The target is ERL59_10815, a putative phosphoesterase from Bacillales, and the sequence used here may be a single domain of it. The binding site spans a strand, neighboring loops rich in proline and phenylalanine, and a helix that mixes aromatic and charged side chains. The binder is a helical minibinder of 71 residues.

Target sequence: MNFGIVVFPSKEIQDFSNSHRMRYDPHYKLLPPHITIKKLESFDEQKMDEIVAHLEDVTSNLSPFEITFNRVSNFFPLSNVIYLALEETNKITTLYESINTGILREVQPQFPFTPHLTIGQNLNEDEMFDIFANLKTYNIHYRMKVDRIHMLYQLENEVWTAYQSFVLKDKY

Starting binder sequence: MTVVEEAEAVLKEVKEWAKGEYSSEETRKFYRKIFKKEKKLYKKLIAEKAPPEEQFEWFYVIYETNEVFFR

Modelled complex:
């Protein structure tokens, strides 16, 4: 079973993202705009309670923080993906590092944690560059508070659905 | 030179280029030149069956190159 830990953006950012995702992201109907923190493929369902307990513990010790999307970027040549990039990544990287411990620890990740909000994918090279050139003309500055994370699971029809949400706070 | 070292040379080339000012056409031409180099290096990285640590380092250098380009 496939699981994901994500941040969902605010309504304003969702609306902007979806105005482009409808045209450029074939996964538009599979899940809403999001930042992936961690993805777990073929994970053992029997460990679900341990994962939930881990996430509850981690999030109870983290304060909410702000992020700002300020530009359009892409992952060429690794993939033909267009995304909204963050002005600063240090606080969301701390969230990732806190989650990437214990039962969820990945010892040798294939790629560095690169938080992003995908707005286009499954594009050929020429399409990606043409769309990217147009989107770069937008003056992007969207700020939001990250106060929770969401655990999702993937259904057999590939749609992702919510399993549980976890609220960030230092402690009582 | 390793693939990572070649990628670092590309990053250095992009940083030097970024100090100047260019027309839209000159900028597009330079982007295409650099993207061809990056694609070639990625194929070389995979063909050499680079270990995960080297792929991680390569990706980080390419990501930094994109930060210079798209900022």
């Amino acid at each position: 079973m496939n699981f994901g830990i994500v941040v969902f953006p605010s309504k304003e950012i969702q609306d902007f993202s979806n105005s482009h995702r409808m045209r450029y992201d074939p996964h538009y109907k599979l899940l809403p705009p999001h930042i992936t923190i961690k993805k777990l493929e073929s994970f053992d369902e029997q460990k679900m309670d341990e994962i939930v307990a881990h996430l509850e513990d981690v999030t109870s010790n983290l304060s909410p923080f702000e992020i700002t999307f300020n530009r359009v970027s892409n992952f060429f040549p690794l993939s033909n993906v267009i995304y909204l990039a963050l002005e600063e990544t240090n606080k969301i990287t701390t969230l990732y590092e806190s989650i990437n411990t214990g039962i969820l620890r990945e010892v040798q990740p294939q790629f560095p944690f690169t938080p992003h909000l995908t707005i286009g994918q499954n594009l050929n090279e020429d399409e990606m560059f043409d769309i990217f050139a147009n989107l770069k003309t937008y003056n992007i500055h969207y700020r939001m508070k990250v106060d929770r994370i969401h655990m999702l699971y993937q259904l057999e029809n590939e749609v992702w659905t919510a399993y549980q949400s976890f609220v960030l706070k230092d402690k009582y | 030179m390793t693939v990572v070292e070649e990628a670092e040379a590309v990053l250095k080339e992009v940083k030097e280029w970024a100090k100047g000012e260019y027309s839209s056409e000159e900028t597009r031409k330079f982007y295409r030149k650099i993207f061809k180099k990056e694609k070639k290096l990625y194929k070389k990285l995979i063909a050499e069956k680079a270990p995960p640590e080297e792929q991680f380092e390569w990706f980080y250098v390419i990501y930094e190159t994109n930060e210079v380009f798209f900022r």

On the target, the strand contributes R71 to N74, the loops F75 to L78 and much of Q108 to T114, and the helix most of E125 to K136. The binder faces them with its second and third helices. Every structure and every effect on binding described here is computed rather than measured. Each candidate is made from the current lead, initially the starting design, and compared with it. Edits always refer to binder residues.

## Candidate 1: Y63F/F70H

Both edits lie in the binder's third helix, where Y63 rests against target T114 and F70 against target S73 and F132. The candidate ranks far better and becomes the current lead. F63 now meets target F75 and P112, while H70 keeps its predecessor's neighbors and adds hydrogen bonds to target S73 and N74. A nonpolar ring plausibly suits the loops and a polar ring the strand, but the contributions cannot be separated.

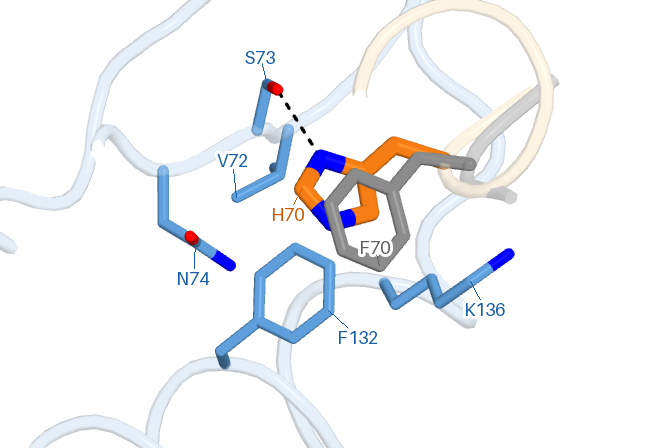
F70H beside target V72, S73, N74, F132 and K136, with the old side chain in gray, the new one in orange and target residues in blue. Only one of the repeated predictions is pictured each time, with dashes for its possible hydrogen bonds; some don't hold up in repeat predictions, and the text doesn't count them.

## Candidate 2: R28E/R71E

R28, in the second helix, lies against target F129 and forms a salt bridge with target D130. The binder's terminal R71 only grazes the target's own R71 and K136. Reversing both charges is predicted to weaken binding, and the edits are dropped. Neither glutamate holds a steady contact, although binder F63 gains target T114. Replacing the partner of D130 with a like charge is a likely cost.

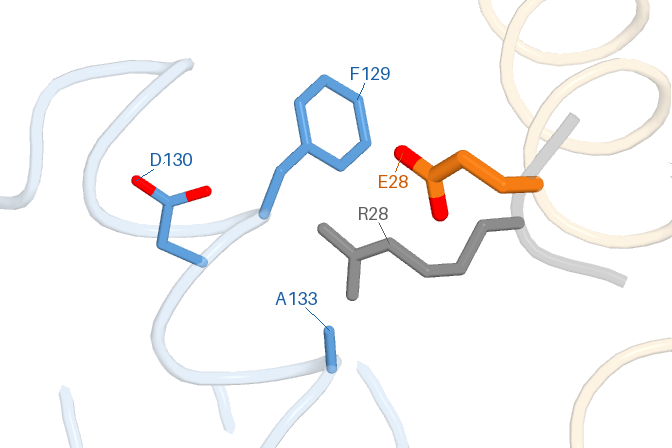
R28E with target F129, D130 and A133.

## Candidate 3: R32K/E53Q

R32, in the second helix, leans on target F129, and E53, in the third, brushes target Q108. The ranking is essentially unchanged, so the current lead stays. K32 has only marginal contact with F129, as Q53 does with Q108, while binder Q55 and F56 pick up target Q110. These small losses and gains may cancel.

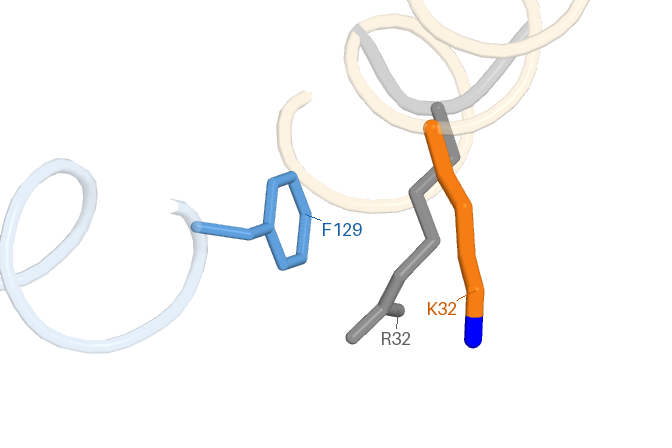
R32K next to target F129.

## Candidate 4: K39V/E53L

K39, in the second helix, lies along target F76 and E125 and forms a salt bridge with the latter, whereas E53 just reaches target Q108. By the model, this candidate is far less likely to bind, and it is set aside. It cannot be placed reliably on the target, so no new contacts can be described. The better-connected lysine is the more probable loss, though this pair alone cannot show it.

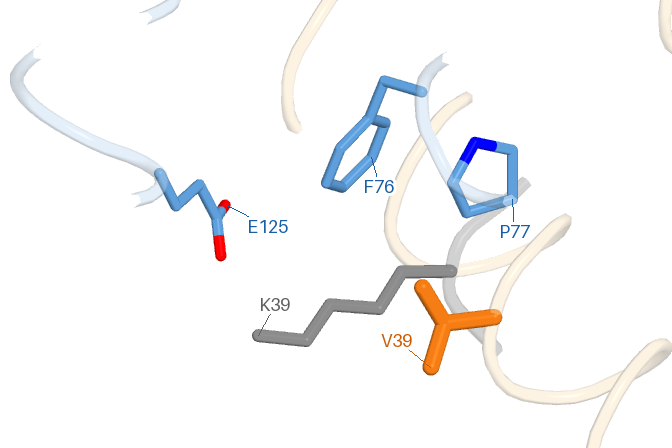
K39V with target F76, P77 and E125.

## Candidate 5: K39F

Here the lysine that contacts target F76 and E125 is replaced on its own. The result is a far poorer predicted binder, again without a dependable bound arrangement, and K39 is retained. Phenylalanine offers nonpolar surface but no charge, which suggests that the salt bridge to E125 helps hold the binder in place.

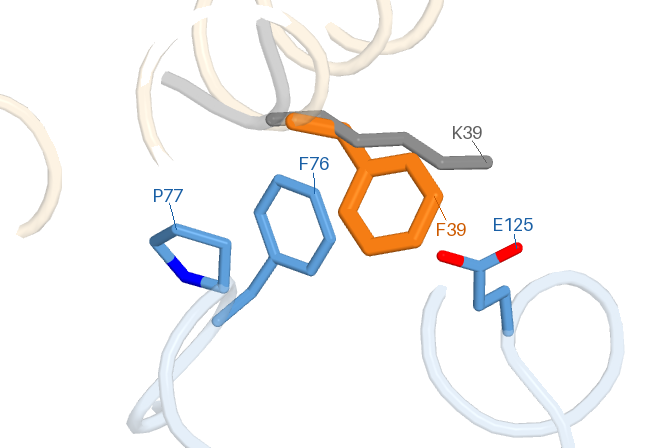
K39F with target F76, P77 and E125.

## Candidate 6: Y60V

Y60, in the third helix, sits against target P112. The edit is computed to be favorable and enters the current lead. V60 still contacts P112, and binder F63 gains target T114. A smaller aliphatic group seems sufficient for the proline and may let the helix settle more comfortably against this loop.

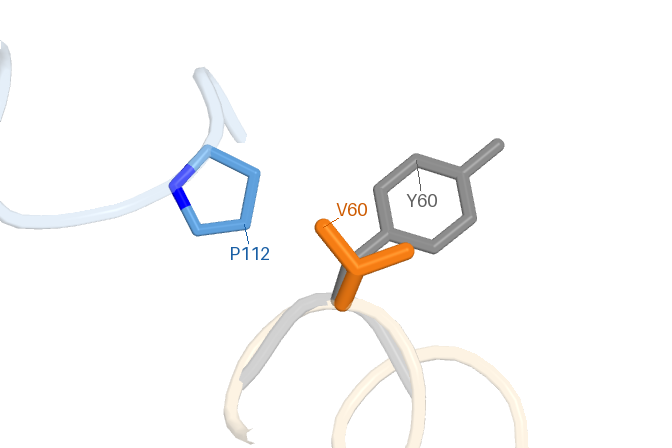
Y60V beside target P112.

## Candidate 7: Y31F/E67D

Y31, in the second helix, contacts target F132 and K136, and E67, in the third, forms a salt bridge with target R71. Together the edits are predicted to strengthen binding, and both are carried forward. F31 lies against target F129 and F132, while D67 keeps the salt bridge and also rests against the arginine. Elsewhere, binder N66 gains a hydrogen bond to target N74 as H70 loses its own, and several packing contacts shift. Better aromatic packing, a snugger charge pair or both could be responsible.

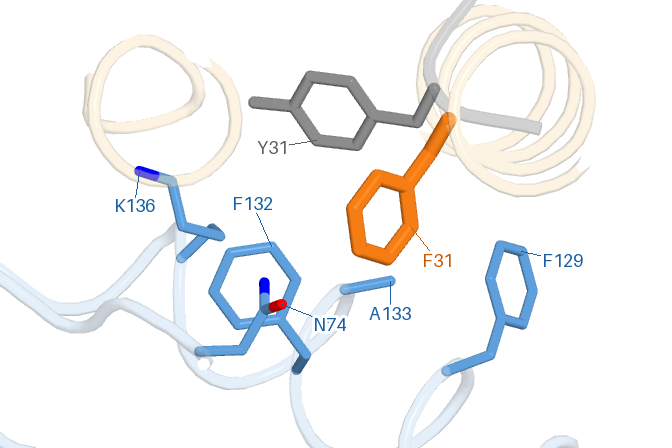
Y31F with target N74, F129, F132, A133 and K136.

## Candidate 8: V60A

This edit trims the valine that contacts target P112 to alanine. Predicted binding is about the same, and V60 stays. A60 scarcely reaches the proline, but binder P52 gains target Q108 and binder Q55 hydrogen-bonds to target Q110. Either the proline contact matters little or these additions compensate.

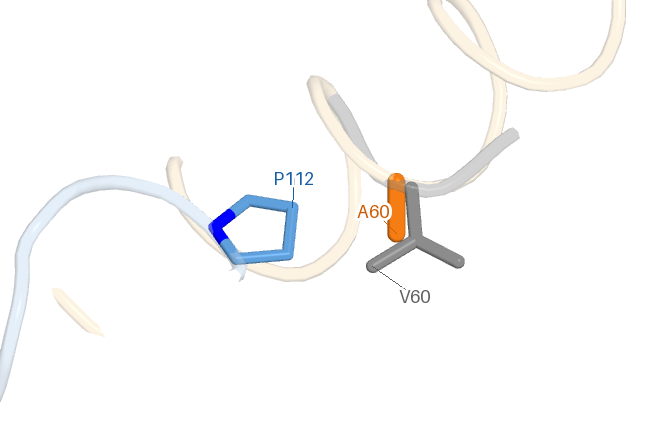
V60A beside target P112.

## Candidate 9: F69M

F69, near the end of the third helix, rests on target F132 and K136. With methionine there, the candidate ranks far better and takes over as the current lead. M69 keeps the F132 contact, and its backbone hydrogen-bonds to K136. Neighboring H70 gains a hydrogen bond to the backbone of F132 and contacts with target L135 and K136. The flexible side chain probably lets the end of the helix fit the target more closely than a rigid ring allows.

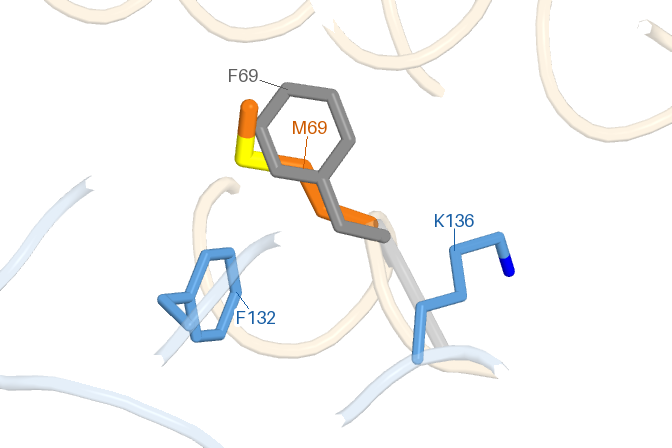
F69M with target F132 and K136.

## Candidate 10: Y22H/H70Q

Y22 lies in a binder loop and has no lasting target contact. H70 hydrogen-bonds to the backbone of target V72 and F132, nestling among these residues, L135 and K136. The pair is computed to be unfavorable and is not kept. H22 remains out of contact, while Q70 retains the bond to F132 but loses the bond to V72 and the contact with L135. Binder D67 also loses a backbone hydrogen bond to target S73, so the evidence leans toward position 70 as the cause.

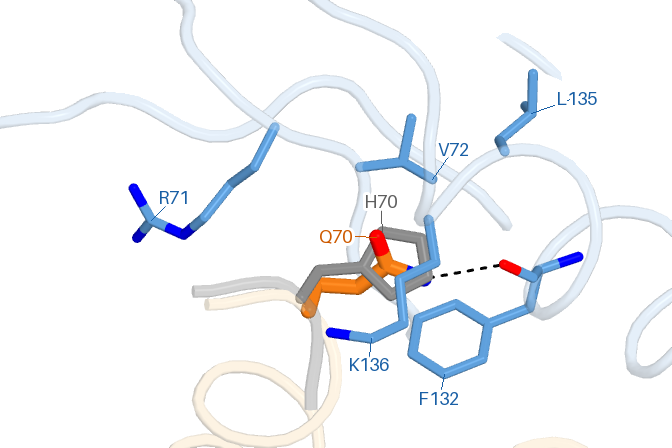
H70Q with target R71, V72, F132, L135 and K136.

## Candidate 11: V60M/F63W

V60 touches target P112, and F63 touches target F75, L78 and P112. Enlarging both leaves the ranking about level, and neither edit is adopted. M60 stays on the proline, while W63 adds target F111 and a hydrogen bond to the backbone of F75. The contacts do not explain why this richer interface brings no predicted gain.

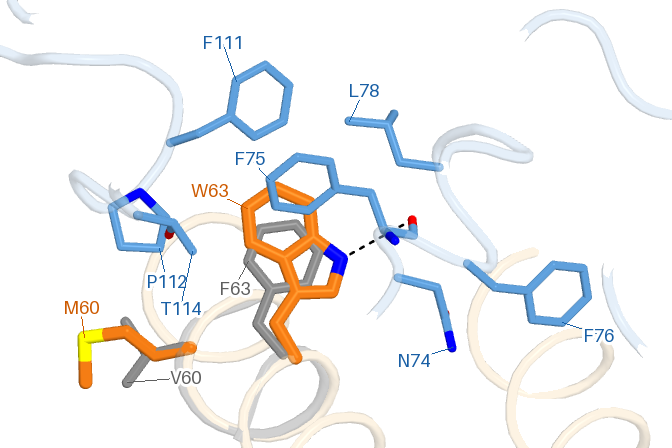
V60M/F63W with target N74, F75, F76, L78, F111, P112 and T114.

## Candidate 12: P52D/I62R

These third-helix residues make only glancing contact, P52 with target Q108 and I62 with target F76 and P77. The edits are predicted to weaken binding greatly and are discarded. D52 skims target Q110, and R62 hydrogen-bonds to target N74 and the backbone of F76. Despite some gains elsewhere, binder E38, F56 and F63 lose target P77, P109 and L78, respectively. A long charged side chain may disturb the nonpolar loop contacts, although replacing the proline could also contribute.

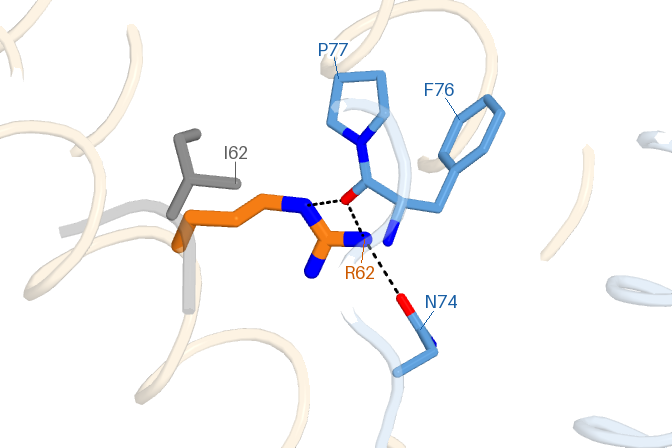
I62R with target N74, F76 and P77.

## Candidate 13: F63V

The ring removed here contacts target F75, L78 and P112. By the model, the candidate is about as likely to bind as the current lead, which keeps F63. V63 reaches only F75, but binder Y42 gains target L78 and binder F59 gains target F75 and T114. Nearby aromatic residues appear to make up for the smaller side chain.

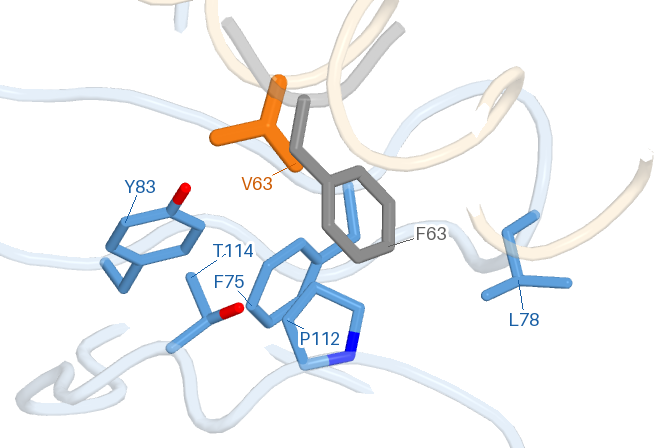
F63V with target F75, L78, Y83, P112 and T114.

## Candidate 14: N66A/H70Q

N66, in the third helix, hydrogen-bonds to the side chain of target N74 and the backbone of N74 and F76. H70 bonds to the backbone of target V72 and F132. This candidate ranks worse, leaving the current lead in place. A66 makes only faint contacts, and Q70 again lacks the bond to V72. New hydrogen bonds from binder D67 and R71 apparently fail to offset these losses, which may involve either edit or both.

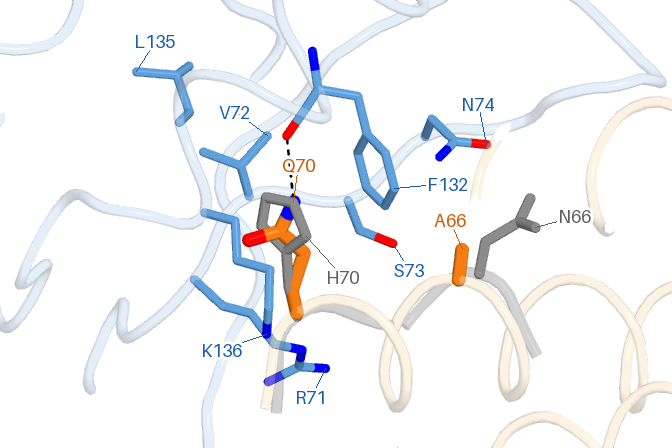
N66A/H70Q with target R71, V72, S73, N74, F132, L135 and K136.

## Candidate 15: V60L

The valine against target P112 is exchanged for the longer leucine. The edit is computed to be roughly neutral and is not carried forward. L60 makes the same contact, consistent with a position that accepts aliphatic side chains of various sizes.

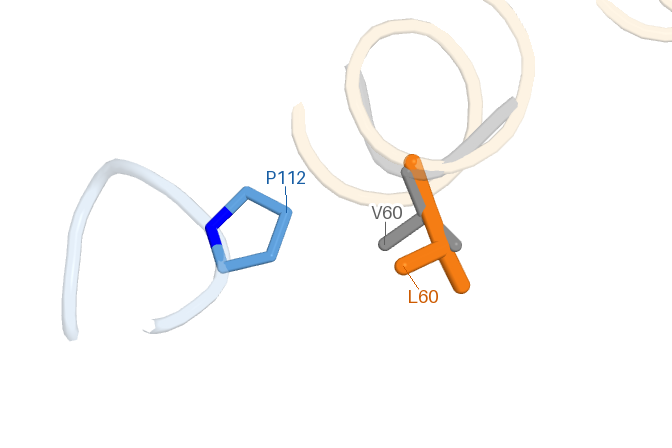
V60L beside target P112.

## Candidate 16: H70D/R71E

H70 links the backbone of target V72 and F132, and the binder's R71 sits near the like charge of target R71. Making both binder residues acidic gives a poorer predicted binder, so the current lead stands. D70 keeps the bond to V72 but loses the bond to F132 and the contact with target L135. E71 merely grazes target K136. Any relief of repulsion seems to be outweighed by the loss of the histidine, though neither edit is tested alone.

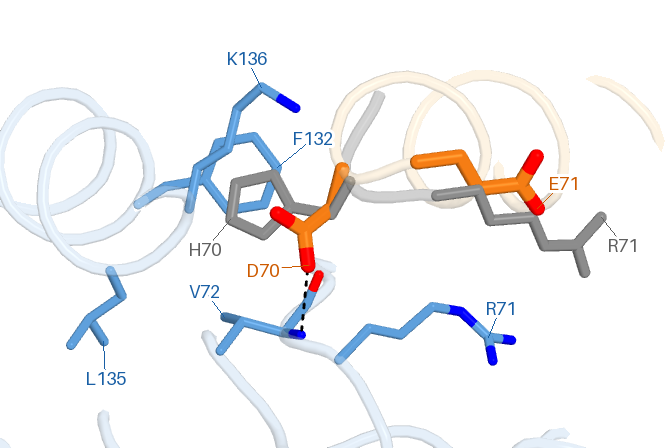
H70D/R71E with target R71, V72, F132, L135 and K136.

## Candidate 17: N66T

This edit alone replaces the asparagine that hydrogen-bonds to target N74 and F76. It is predicted to weaken binding, and N66 is retained. T66 lies against target S73, N74 and F132 without those bonds, while binder F63 loses target L78 and binder D67 its backbone bond to S73. Threonine is polar, but it probably lacks the reach and the paired donor and acceptor of the amide.

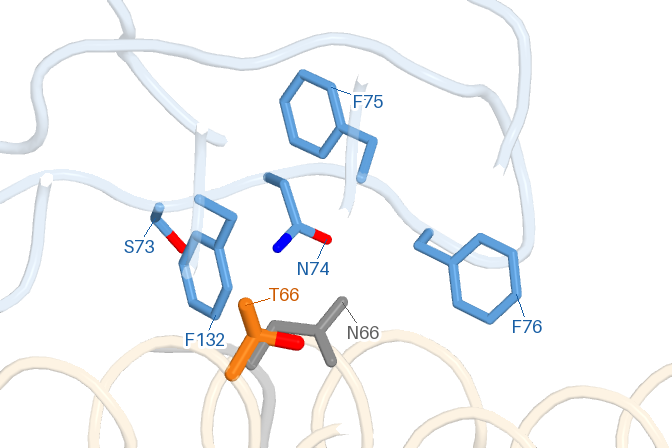
N66T with target S73, N74, F75, F76 and F132.

## The resulting design and the target's preferences

The best design overall is candidate 9, which carries Y31F/Y60V/Y63F/E67D/F69M/F70H. It ranks far better than the starting design, and its interface is predicted with confidence.

Final binder sequence: MTVVEEAEAVLKEVKEWAKGEYSSEETRKFFRKIFKKEKKLYKKLIAEKAPPEEQFEWFVVIFETNDVMHR

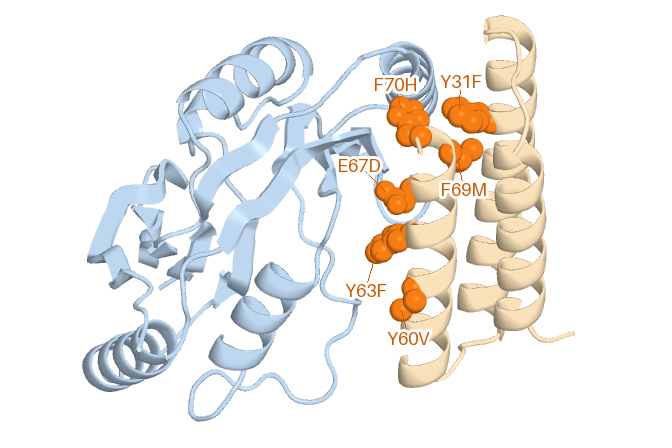
The whole final complex, with the target in pale blue, the binder in pale orange and side chains that differ from the start as orange spheres.

The predictions favor a nonpolar binder face bordered by complementary charges. Binder F31 and F35 cover target F129 and F132, Y42 and W58 meet target P77, and F56 and F59 meet target F111 and P112. Of these, only position 31 is varied, so the others are supported by modelled contacts alone. Around them, binder R28, R32, K39 and D67 pair with target D130, D126, E125 and R71, respectively. The case is strongest for lysine at 39, whereas position 32 tolerates lysine in place of arginine.

At the end of the third helix, the predictions favor asparagine at 66, flexible methionine rather than phenylalanine at 69, and histidine at 70, where it can bond to the backbone of both the target's strand and its helix. Positions 60 and 63 are more permissive: aliphatic residues are preferred to tyrosine at 60, and nonpolar residues from valine to tryptophan fare similarly at 63.

The predictions disfavor a hydrophobic residue at 39 and the loss of the amide at 66. On the less direct evidence of paired edits, they also argue against glutamine or aspartate at 70, acidic residues at binder positions 28 and 71 together, and the introduction of charges at 52 and 62 beside the target's loops.